The target is imidazole glycerol phosphate synthase subunit HisF from Campylobacter jejuni subsp. jejuni serotype O:6.

Target sequence: MLTKRIIACLDVKDGRVVKGTQFKNHKDMGDIIELARYYSQNGIDELVFYDIAASARKERISREWVSEVAKNINIPFCVAGGIKSEEDAAELLANGADKISINSPALNDPSLITRLAKSFGVQCVVVGIDSFKDENGNLKVFQYTGDEKTSKHSGKSTLEWVKEVQDLGAGEIVLNMMNQDGVKNGYDLEQLKAVYKICKVPLIASGGAGKMEHFLEAFKLGIDGALAASVFHQKLIDIKELKIYLKNQGLSIRI

Starting minibinder sequence: MKLKDLPKKDKNYLKMVLRQAKRYIPELYKKLTPENLKKLVEFFYIQGVPKEIAKEYIKEYFKK

All structures and binding effects here are computed predictions that only experiments could confirm.

## Candidate 1: position 47

Swapping glutamine 47 to lysine, in the binder's third helix, lowers predicted affinity. The glutamine hydrogen-bonds to the backbone of target Asn74, and its own backbone bonds to target Arg254. With lysine, the binder cannot be placed reliably. A positive charge near Arg254 may be unfavorable, and the starting design remains the current lead.

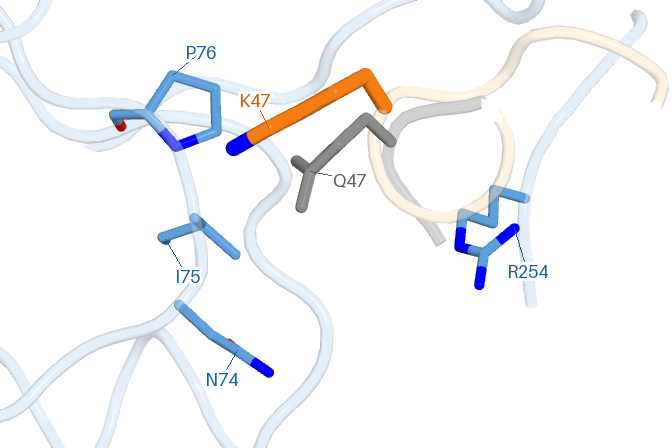
Glutamine 47 to lysine near target Asn74 and Arg254, with the old side chain gray, the new one orange and target residues blue. Only one of the repeated predictions is pictured each time, with dashes for its possible hydrogen bonds; the text goes by what most predictions agree on, which may be fewer bonds.

## Candidate 2: position 9

Lysine 9 to arginine, in the binder's first helix, is predicted to be deleterious. The lysine lies against target Val201, Pro202 and Asp224, forming a salt bridge with the aspartate. Arginine keeps the charge but yields no dependable complex, which suggests that its broader tip fits this site poorly.

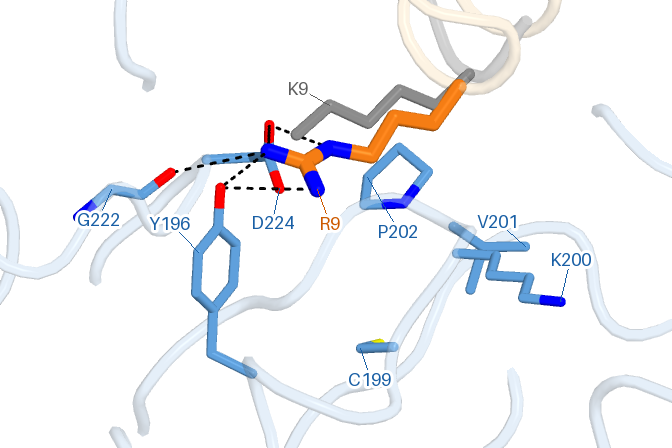
Lysine 9 to arginine beside target Val201, Pro202 and Asp224.

## Candidate 3: position 43

Predicted affinity is higher after swapping phenylalanine 43 to histidine in the third helix. The phenylalanine only grazes target Asn74, and the more polar histidine makes no lasting contact. Nearby, binder Gln47 gains packing against target Pro76 and loses its backbone hydrogen bond to target Arg254. These shifts do not clearly explain the gain. The swap is carried forward in the current lead.

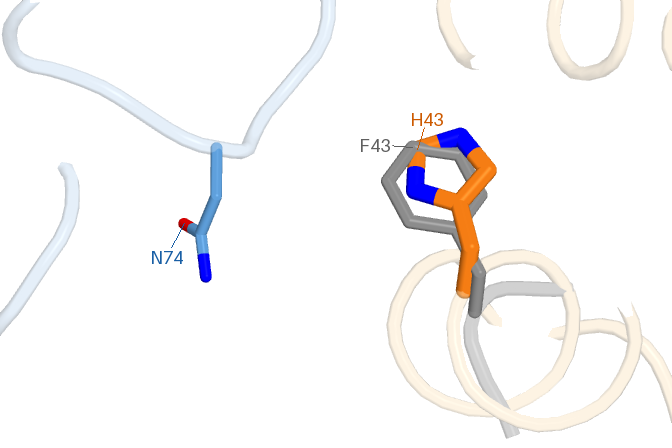
Phenylalanine 43 to histidine near target Asn74.

## Candidate 4: position 10

Aspartate 10 to phenylalanine, in the first helix, is predicted to be strongly deleterious. The aspartate rests against target Leu2, close to the like charge of target Asp224. Although phenylalanine removes that possible repulsion, the binder's placement becomes uncertain. The ring may be too bulky for the space.

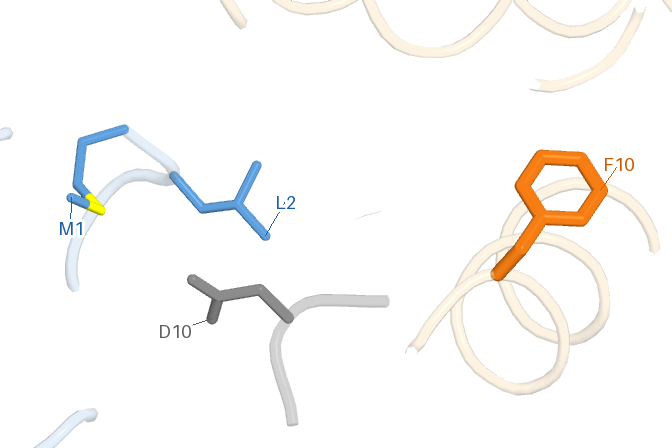
Aspartate 10 to phenylalanine, overlaid on the earlier pose near target Met1 and Leu2.

## Candidate 5: position 50

With proline 50 to leucine, in the loop after the third helix, predicted affinity is much lower. The proline only brushes target Met1 and Leu2, yet no reliable binding arrangement emerges with leucine. Proline restricts its own backbone, so its role may be to shape the loop.

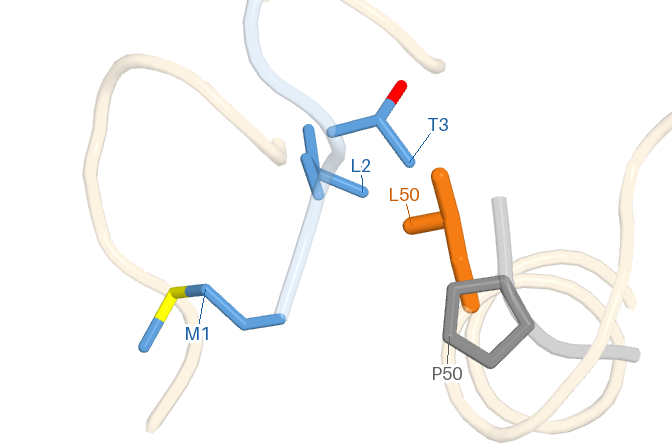
Proline 50 to leucine, overlaid on the earlier pose beside target Met1, Leu2 and Thr3.

## Candidate 6: position 50

Proline 50 to arginine sharply lowers predicted affinity. The light contact with target Met1 and Leu2 gives way to a poorly defined complex. A charged replacement thus fares like a hydrophobic one, pointing to the loss of proline as the likely cause.

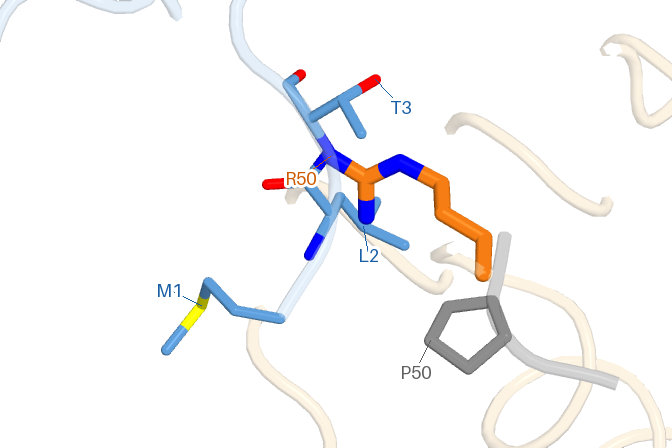
Proline 50 to arginine, superimposed on the earlier pose beside target Met1, Leu2 and Thr3.

## Candidate 7: position 46

Isoleucine 46 to asparagine, in the third helix, is predicted to be beneficial. Both residues hydrogen-bond to target Arg254 through their backbone, while binder Gln20 loses a bond to the backbone of target Ile75. The contacts leave the gain unexplained, though a polar side chain may suit a position that does not pack against the target. Asn46 joins His43 in the current lead.

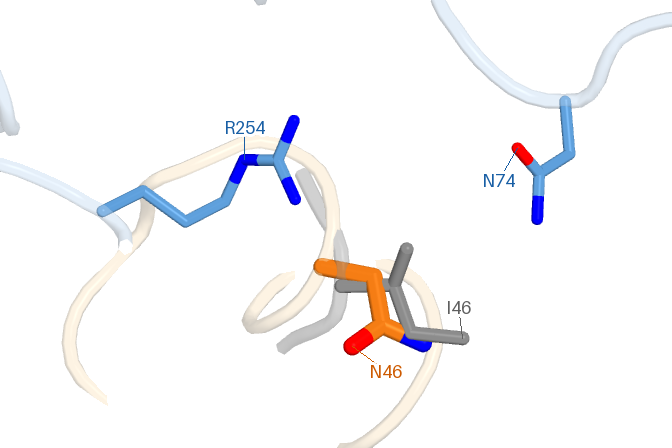
Isoleucine 46 to asparagine near target Asn74 and Arg254.

## Candidate 8: position 48

Swapping glycine 48 to proline in the loop gives much lower predicted affinity. The glycine forms a main-chain hydrogen bond with the backbone of target Thr3, whereas the proline variant has no well-defined placement. Proline lacks an amide hydrogen and cannot adopt many of glycine's conformations, and either difference could disrupt this pairing.

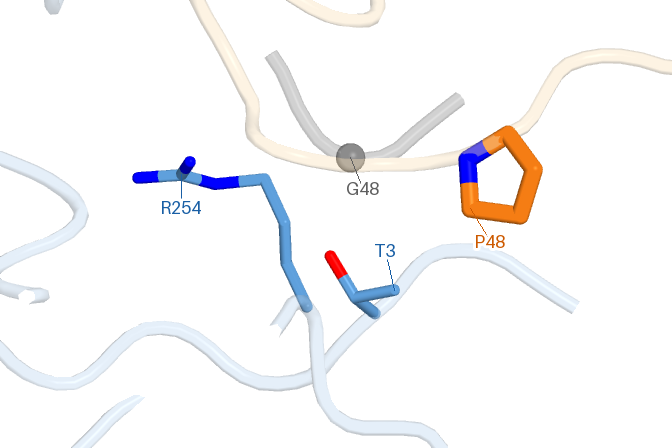
Glycine 48 to proline, overlaid on the earlier pose near target Thr3 and Arg254.

## Candidate 9: position 9

Lysine 9 to phenylalanine is predicted to be strongly deleterious. The ring keeps contact with target Val201 and Pro202 and reaches target Lys200, but the salt bridge to target Asp224 disappears. Binder Pro50 also loses contact with target Met1. Together with the arginine result, this suggests that the site needs both lysine's charge and its slender shape.

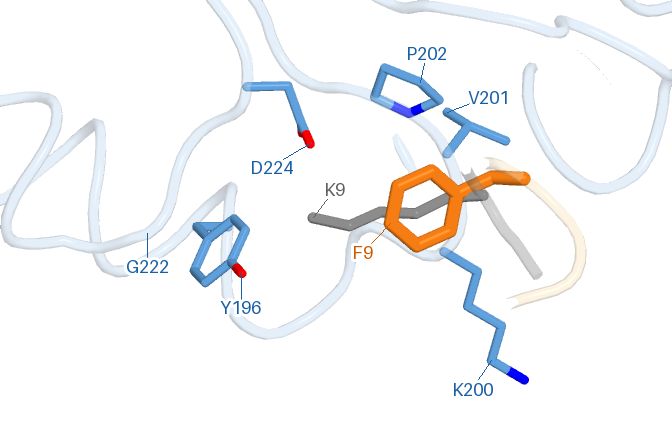
Lysine 9 to phenylalanine among target Lys200, Val201, Pro202 and Asp224.

## Candidate 10: position 13

Predicted affinity is much lower with tyrosine 13 to asparagine in the first helix. The tyrosine lies against target Leu2 and Arg5, while the shorter asparagine reaches only Leu2. A new contact between binder Leu6 and target Met1 does not compensate. The aromatic ring probably supplies the reach and surface needed here.

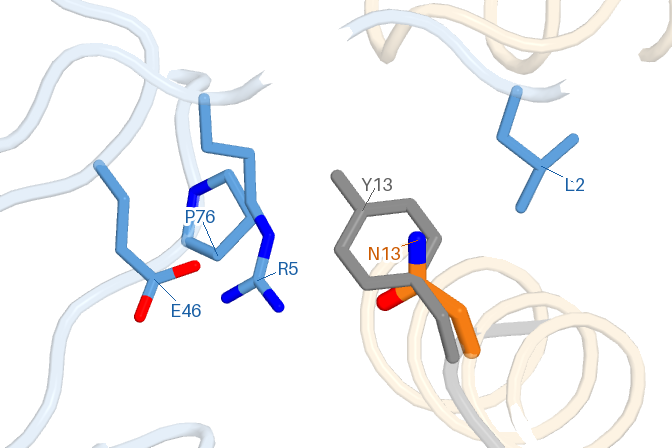
Tyrosine 13 to asparagine near target Leu2, Arg5, Glu46 and Pro76.

## Candidate 11: position 50

Proline 50 to isoleucine is predicted to be highly deleterious. In the current lead, the proline sits against target Met1 and Leu2. Isoleucine could in principle offer similar nonpolar contact, but the complex becomes uncertain, again suggesting that the loop depends on proline's geometry.

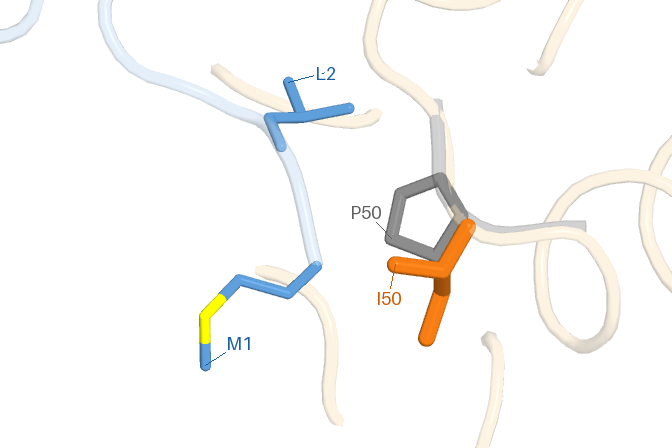
Proline 50 to isoleucine beside target Met1 and Leu2.

## Candidate 12: position 49

Valine 49 to leucine, in the same loop, lowers predicted affinity. Either side chain contacts target Leu2, but with leucine, binder Pro50 no longer does. New hydrogen bonds from binder Tyr13 to target Glu46 and from binder Tyr24 to the backbone of target Asn74 bring no net benefit. The longer side chain may disturb how the loop sits.

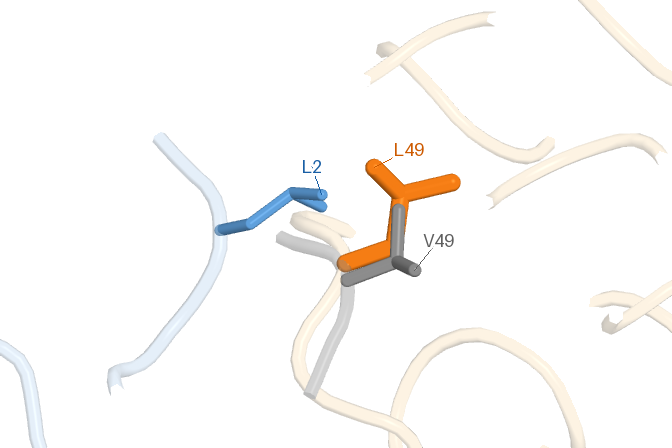
Valine 49 to leucine beside target Leu2.

## Candidate 13: position 20

Swapping glutamine 20 to valine, in the first helix, gives much higher predicted affinity. In the current lead the glutamine lies against target Asp98, whereas valine nestles against target Asn74, Ile75 and Pro76. Binder Met16 and Arg19 now contact Asp98, the arginine forming a salt bridge. Binder Arg23 loses its contacts with target Gly96, and binder Asn46 its bond to target Arg254.

A compact nonpolar side chain plausibly fits the surface around target Pro76 while leaving Asp98 open to a charged partner. Val20 is carried forward with His43 and Asn46.

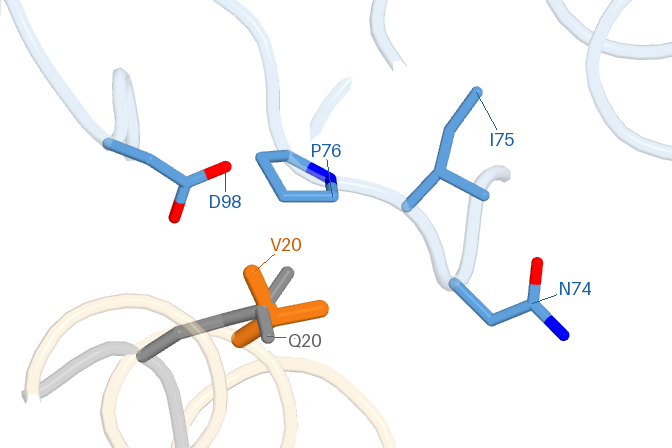
Glutamine 20 to valine among target Asn74, Ile75, Pro76 and Asp98.

## Candidate 14: position 11

Lysine 11 to arginine, in the first helix, is predicted to be deleterious. Neither residue touches the target consistently. Elsewhere, binder Tyr45 loses its packing and side-chain hydrogen bond with target Arg254, while binder Asn46 and Gln47 gain bonds to target Arg254 and Asn74, respectively. The effect appears indirect, and its cause is unclear.

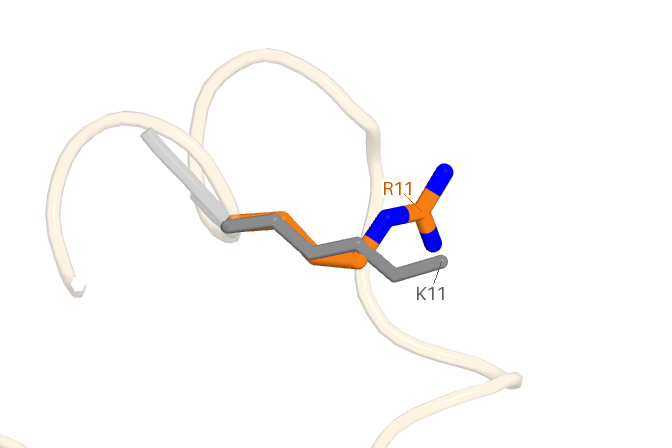
Lysine 11 to arginine, with no target residue close enough to draw.

## Candidate 15: position 15

Predicted affinity is lower for lysine 15 to valine in the first helix. Both residues contact target Gln123. Binder Tyr45 loses its backbone hydrogen bond to target Arg254, and binder Gln47 gains a bond to the backbone of target Asn74. Valine's weaker helix preference may matter, but the local contacts do not settle the cause.

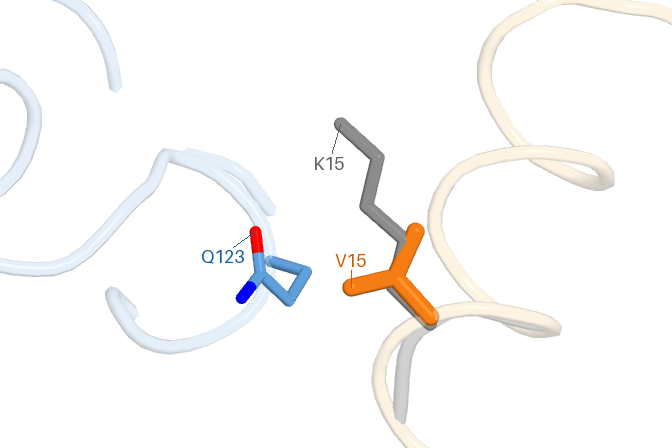
Lysine 15 to valine beside target Gln123.

## Candidate 16: position 47

Glutamine 47 to tyrosine lowers predicted affinity. The glutamine now rests on target Ile75 and Pro76. The tyrosine contacts target Pro76 and Arg254, hydrogen-bonds to the backbone of target Asn74, and bonds through its own backbone to target Thr3. However, binder Tyr45 loses its hydrogen bonds to Arg254, so the ring may gain its contacts at a neighbor's expense.

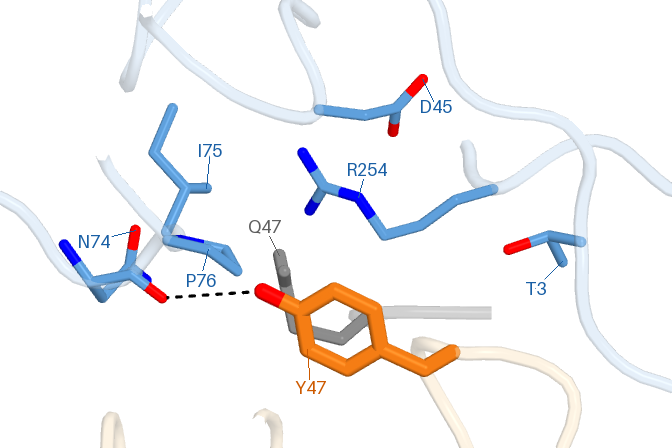
Glutamine 47 to tyrosine near target Thr3, Asn74, Ile75, Pro76 and Arg254.

## Candidate 17: position 17

Valine 17 to leucine, in the first helix, is predicted to be neutral. The valine has no persistent target contact, and leucine just reaches target Pro76. Binder Tyr13 gains packing and a hydrogen bond with target Glu46. These may be offset by losses, as target Asp98 gives up its contact with binder Met16 and its salt bridge with binder Arg19, and binder Val20 leaves target Asn74. The swap is not kept.

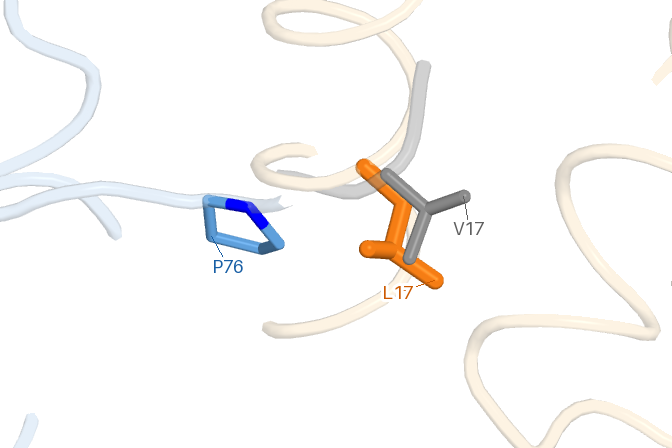
Valine 17 to leucine near target Pro76.

## Candidate 18: position 59

Lysine 59 to glutamate, in the fourth helix, leaves predicted affinity essentially unchanged. Neither side chain engages the target steadily, which probably explains why the charge reversal is tolerated. The current lead keeps its lysine.

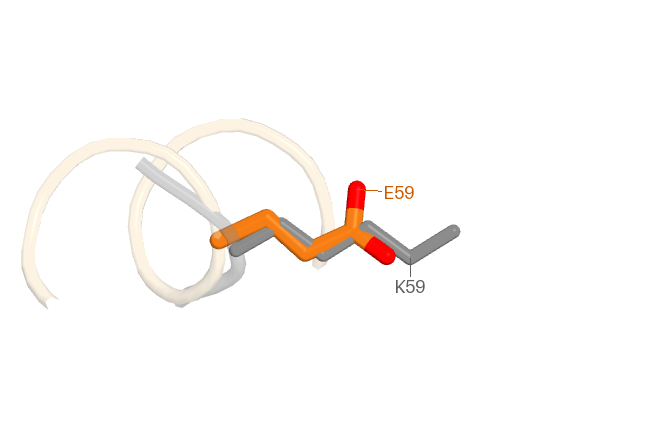
Lysine 59 to glutamate, with no target residue near enough to show.

## The resulting design

The best design combines glutamine 20 to valine, phenylalanine 43 to histidine and isoleucine 46 to asparagine. Its predicted affinity is much higher than that of the starting design, and its interface is modelled with confidence.

Final sequence: MKLKDLPKKDKNYLKMVLRVAKRYIPELYKKLTPENLKKLVEHFYNQGVPKEIAKEYIKEYFKK

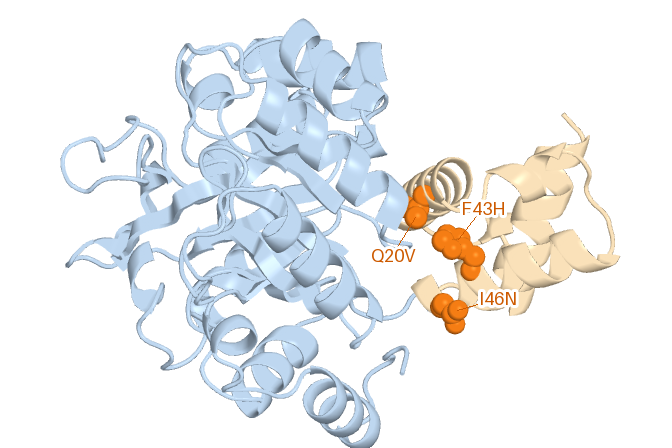
The final complex, with the target pale blue, the binder pale orange and the changed side chains as orange spheres.

On the binder's first helix, the predictions favor a compact nonpolar residue at position 20, facing target Asn74, Ile75 and Pro76. Around it, binder Met16 supplies packing, while Arg19 and Arg23 pair with target Asp98 and bond to the target backbone, although these positions were not varied. Lysine is preferred at binder position 9, opposite target Asp224, and tyrosine at position 13, across target Leu2 and Arg5.

In the third helix and loop, the predictions favor histidine at 43 and asparagine at 46 over the original hydrophobic residues, and glutamine at 47, with binder Tyr45 engaging target Arg254. Binder Gly48, Val49 and Pro50 meet the target's N-terminus and are best retained.

The largest predicted penalties come from replacing that glycine or proline, placing phenylalanine at binder position 9 or 10, or shortening Tyr13 to asparagine. Even conservative swaps can lower predicted affinity, and added contacts may not help when existing ones are displaced.